The target was the NIF system FeS cluster assembly NifU C-terminal domain-containing protein from Halobacteria.

Target sequence: MEADTSTTSNRASEDVDALLEEVASFLRRNFPQIAMHGGNAAIQDLDPESGEVWIQLSGACGGCGISPMTTQAIQSRLPMEIDDITEVHIHTV

Starting minibinder: SRARREKRRRVYREFEEFVRESIRAGATVEVVRHLADDLVIMVSKISGEYRRKAEAVLRALESGEASPREAGERLLAIIREVLAAN

Predicted starting complex, target first:
Amino acid sequence: MEADTSTTSNRASEDVDALLEEVASFLRRNFPQIAMHGGNAAIQDLDPESGEVWIQLSGACGGCGISPMTTQAIQSRLPMEIDDITEVHIHTV
Amino acid sequence: SRARREKRRRVYREFEEFVRESIRAGATVEVVRHLADDLVIMVSKISGEYRRKAEAVLRALESGEASPREAGERLLAIIREVLAAN
């Protein structure tokens, strides 16, 4: 197809969904302690053009799955694991 | 791959600052062990040589041969080597 705008648009949406699942899978695989301690990690937003992702960490007791160590580990490892992610913004509540 | 190299440099500089501040704050064995584990994972994507260096720091910390401060300084040295070479 010489003009692939419609197909490209559909694939871009599927690509964004795939990237969201990749991030979610990374969190489940590498930071299960968040959920195990009653916390939650929610992807608030993802900008596929910039590769930025916004993650909210909530719940859990202090020093469990929402410590500064956990926050830094996500920020360091997620961009290195997933090529399309460039930067991680974490908000704790 | 320039974008990938730039991302790598930013991630490592941010991690370096976190390690440096953790040492200044009096990081415990447990905190430094966590940092060493993270660094092992990160540098394994670069080379086996860096992985072995980071693993040696972890072993020295776990055996008590290195204090948390000494181990943290060794982690910083590895991070700086990565940044200088990449």

All structures and binding outcomes described here were computed, and none was measured.

## Candidate 1: H34I

H34I, in the binder's second helix, increased predicted affinity over the starting design. Both side chains lay against target M69, but isoleucine is nonpolar and probably suited the methionine better than the polar histidine ring did. This candidate became the baseline.

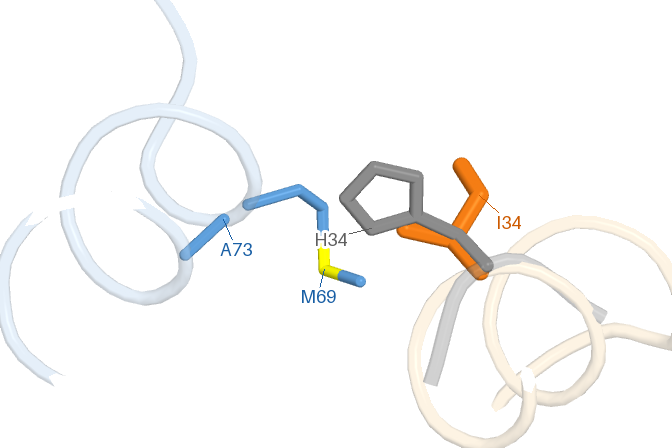
H34I beside target M69 and A73, with the old side chain in gray, the new one in orange and target residues in blue. These views use one predicted model apiece and draw its polar contacts as dashes; the discussion ignores those that don't recur across predictions.

## Candidate 2: K7Y

K7Y, in the first helix, was predicted to be strongly deleterious. The lysine had hydrogen-bonded to the target backbone at P79, I82, D83 and I85 while resting against P79 and T86. The tyrosine variant could not be placed reliably. A rigid, neutral ring presumably could not replace an ammonium group among backbone carbonyls, and K7 was retained.

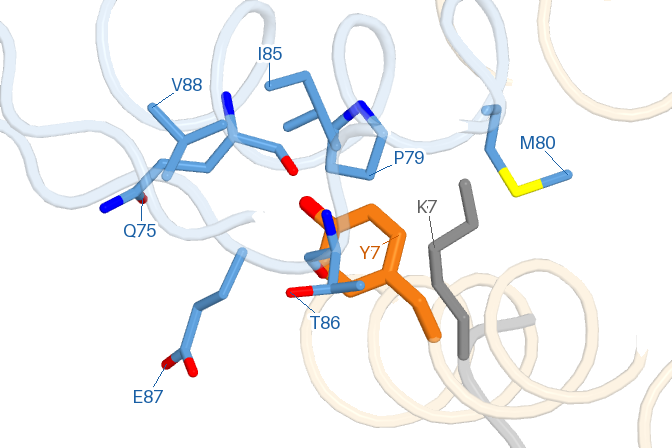
K7Y laid onto the baseline pose, with target P79, I85, T86 and nearby residues.

## Candidate 3: K7R

With K7R, predicted affinity decreased sharply, and the change was dropped. No dependable binding mode emerged, although the positive charge was preserved. In this background, the broad guanidinium group may have fitted the target's backbone carbonyls less well than the compact tip of lysine.

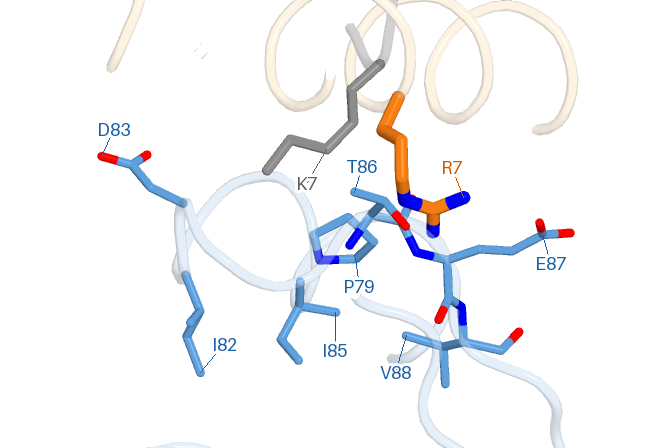
K7R superimposed on the baseline pose near target P79, I82, D83, I85 and T86.

## Candidate 4: F18N

The first-helix change F18N was expected to give a much weaker binder. Phenylalanine had covered target P68, M69 and Q72, whereas the variant's position on the target was uncertain. A small, polar amide would probably leave this largely nonpolar patch exposed. The baseline kept F18.

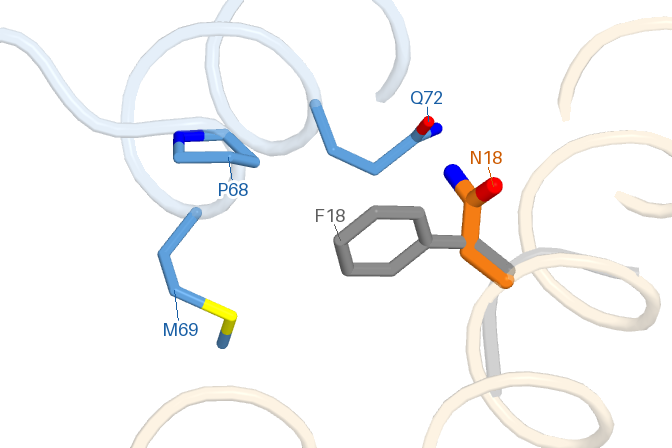
F18N laid onto the baseline pose, with target P68, M69 and Q72.

## Candidate 5: F18L

F18L caused a large decrease in predicted affinity and was rejected. This variant also lacked a reliable pose. Since leucine is hydrophobic, the two results together suggested that target P68, M69 and Q72 called for the size or flat face of the ring as well as its nonpolar character.

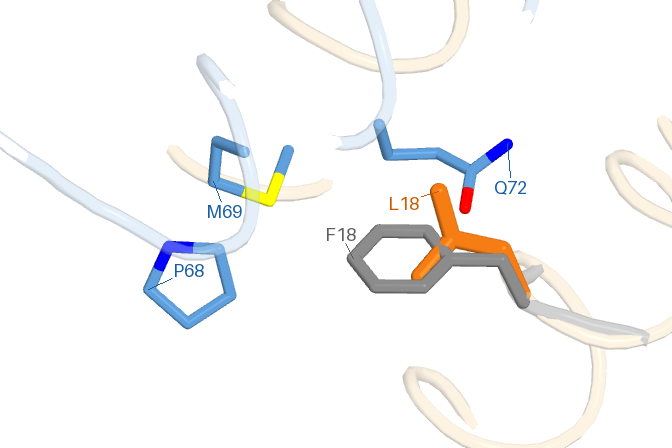
F18L superimposed on the baseline pose beside target P68, M69 and Q72.

## Candidate 6: Y12F

Y12F, in the first helix, was predicted to be beneficial. The ring stayed against target M80, and removing its hydroxyl may have made it a better neighbor for the methionine. Elsewhere, binder K45 lost its salt bridge to target E81 and settled against M80. Y12F joined H34I in the baseline.

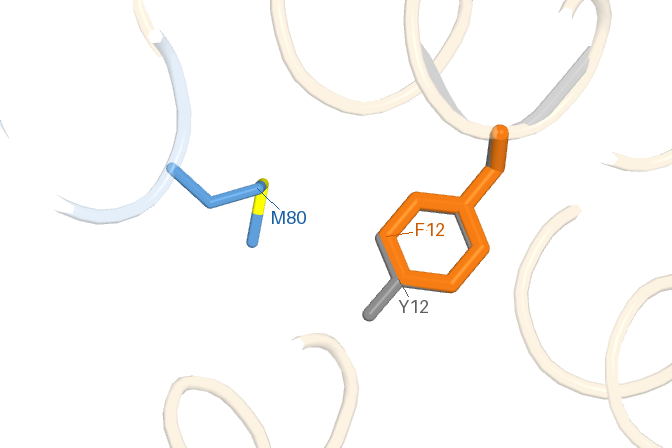
Y12F next to target M80.

## Candidate 7: R10N

Predicted affinity decreased greatly with R10N, in the first helix. Arginine had donated a hydrogen bond to the backbone of target T86, while asparagine made no lasting contact. The shorter, neutral side chain probably could not reach this acidic loop, and R10 stayed.

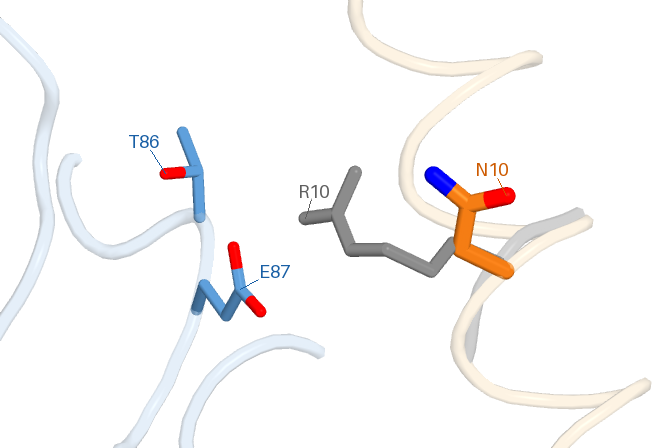
R10N with target T86 and E87.

## Candidate 8: V31M

V31M, in the second helix, was predicted to be neutral. Valine and methionine both contacted target M69, so the longer hydrophobic side chain found no new partner and apparently added little. The baseline was unchanged.

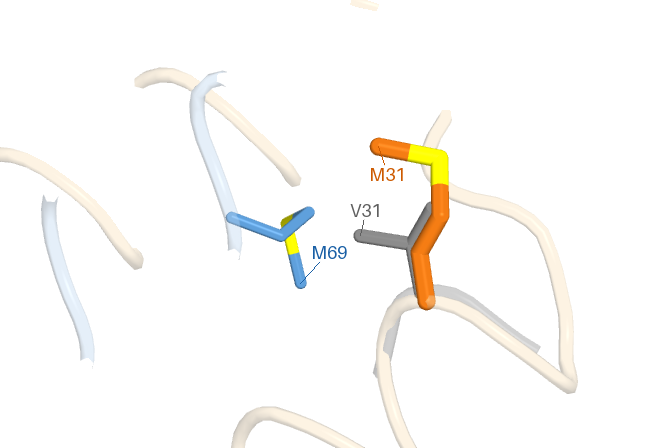
V31M beside target M69.

## Candidate 9: F15L

The candidate carrying F15L, in the first helix, was expected to be a weaker binder and was set aside. Either side chain only grazed target Q72 and S76. Binder M42 gained contact with target R77 and M80, while binder V11 lost contact with M80. These shifts hinted at an indirect effect on packing but did not clearly explain the result.

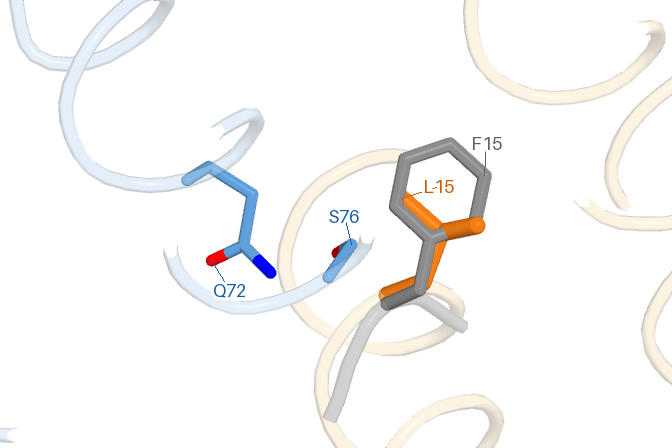
F15L near target Q72 and S76.

## Candidate 10: R10M

R10M was predicted to be highly deleterious, and arginine was kept. The complex could not be modelled with confidence. Methionine offers much of arginine's length but neither its charge nor a donor for the backbone of target T86, which suggested that reach alone was insufficient.

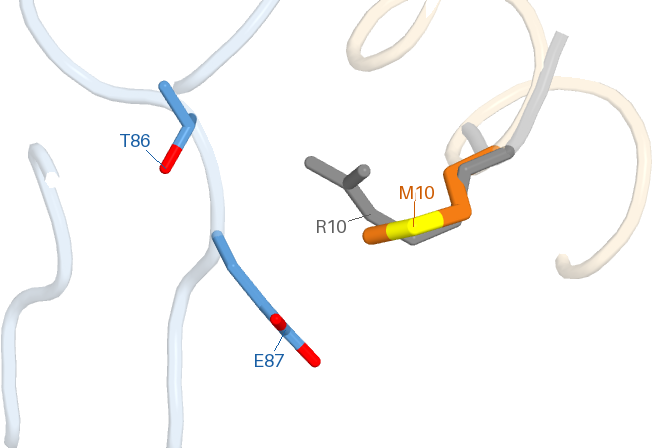
R10M laid onto the baseline pose, with target T86 and E87.

## Candidate 11: K45S

K45S, in the second helix, sharply decreased predicted affinity and was not adopted. In the baseline, the lysine lay against target M80, and the variant had no trustworthy pose. Serine was probably too short for that contact, and it also removed a positive charge near target E81.

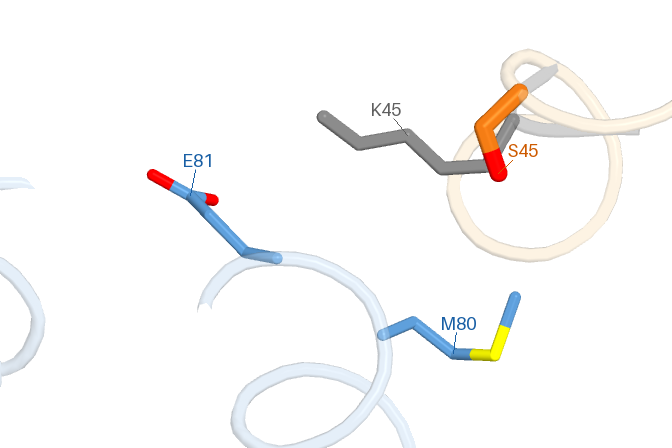
K45S superimposed on the baseline pose beside target M80 and E81.

## Candidate 12: K45W

A much weaker binder was expected from K45W, so lysine remained. Placement on the target was again uncertain. Hydrophobic bulk apparently could not substitute for lysine at target M80. With both serine and tryptophan disfavored, the site seemed to prefer a long, flexible, positively charged side chain.

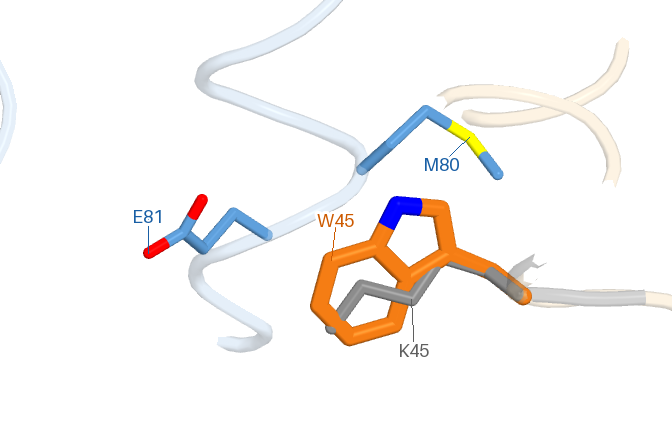
K45W laid onto the baseline pose, with target M80 and E81.

## Candidate 13: I41F

Predicted affinity increased with I41F, in the second helix. Isoleucine had touched target R77, and phenylalanine spanned both R77 and E81. Binder D37 also gained a backbone hydrogen bond with target R77, and binder M42 and K45 came against target M80 and E81, respectively. The larger ring probably covered the aliphatic stems of the charged target residues and helped seat the helix. I41F was carried into the baseline.

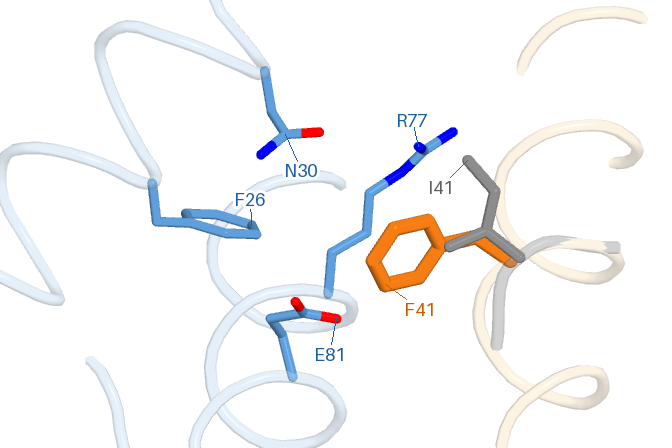
I41F among target F26, N30, R77 and E81.

## Candidate 14: R4A

R4A, near the start of the first helix, left predicted affinity about the same. The salt bridge to target D83 disappeared, and alanine formed no stable contact in its place. That ion pair apparently contributed little, as is common where water competes for the charges. The baseline retained R4.

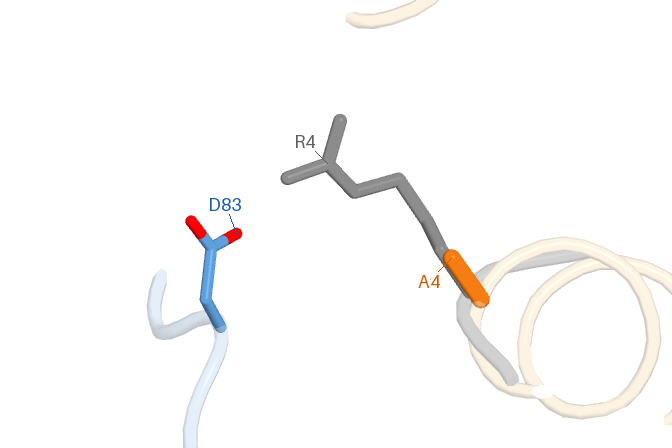
R4A near target D83.

## Candidate 15: K7R

K7R, now on a baseline that included Y12F and I41F, was predicted to be neutral and was not kept. Arginine preserved the packing against target P79 and T86 and the backbone hydrogen bonds to D83 and I85. It lost those to P79 and I82, but gained packing and a salt bridge with D83. Binder E14 also no longer sat close to the like-charged target E87.

These gains may have offset the losses. The contrast with candidate 3 suggested that better packing elsewhere allowed the interface to accommodate arginine.

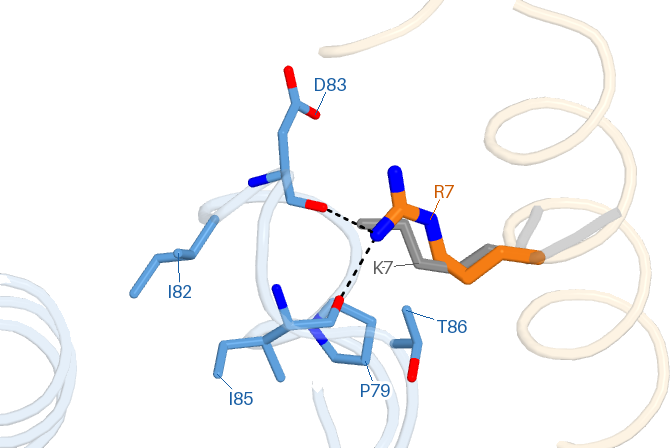
K7R with target P79, I82, D83, I85 and T86.

## Candidate 16: F12L

Predicted affinity was essentially unchanged by F12L, and phenylalanine stayed. Leucine did not maintain the ring's contact with target M80, so that contact appeared dispensable in this background. The earlier benefit of Y12F may therefore have come from shedding the hydroxyl more than from the ring's packing.

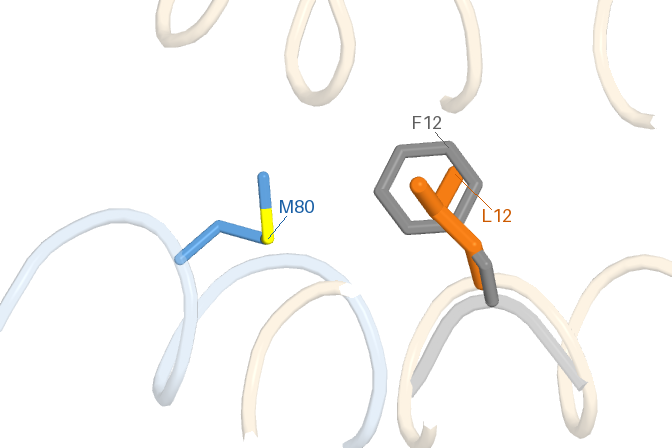
F12L beside target M80.

## Candidate 17: R10K

R10K was predicted to be neutral, leaving the baseline as it was. Lysine exchanged the hydrogen bond to the backbone of target T86 for a salt bridge with target E87, and the close approach of binder E14 to E87 disappeared. Alongside R10N and R10M, this pointed to a long, positive side chain as the requirement, with some freedom in its partner.

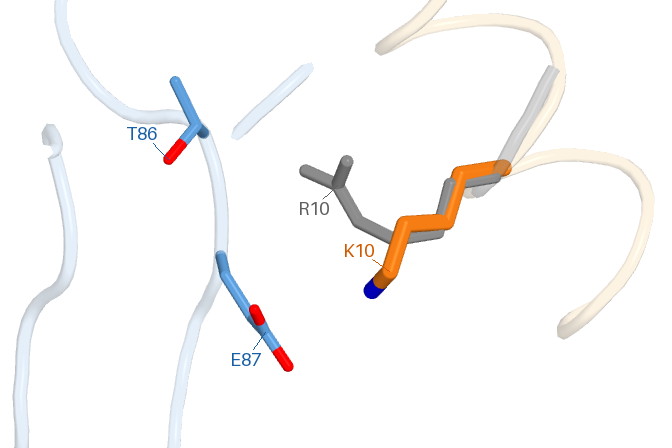
R10K with target T86 and E87.

## Final design

The best design overall was candidate 13, H34I/Y12F/I41F. It was expected to be a much stronger binder than the starting design, and its interface was modelled with confidence.

Final sequence: SRARREKRRRVFREFEEFVRESIRAGATVEVVRILADDLVFMVSKISGEYRRKAEAVLRALESGEASPREAGERLLAIIREVLAAN

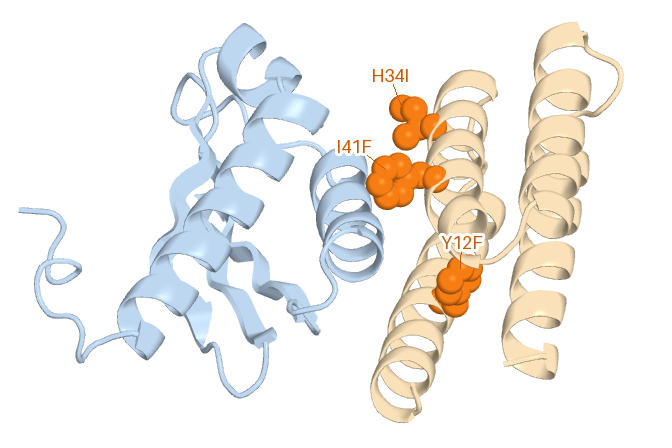
The final complex, with the target in pale blue, the binder in pale orange and the side chains changed by H34I/Y12F/I41F as orange spheres.

## What the predictions favored

Around target M69, the predictions favored a hydrophobic cluster of binder F18, V31, I34 and L35, with an aromatic ring at position 18. Farther along the target helix, binder V11 and M42 covered S76 and M80, and binder D38 paired with target R77. Phenylalanine was preferred to isoleucine at binder position 41, across target R77 and E81, and to tyrosine at position 12.

Near the target's acidic stretch from E81 to E87, the predictions favored long, positive side chains at binder positions 7, 10 and 45. Lysine was the safer choice at 7, where it bonded to the backbone at the end of the target helix, since arginine was tolerated only in the later background. Position 10 accepted arginine or lysine, and binder K45 lay against target M80 and formed a salt bridge with E81 in the final model.

The changes to avoid were uncharged replacements at those three positions and smaller side chains in place of binder F18 or, less severely, F15. There was more latitude at binder positions 4, 12 and 31, where alanine, leucine and methionine, respectively, were predicted to be neutral.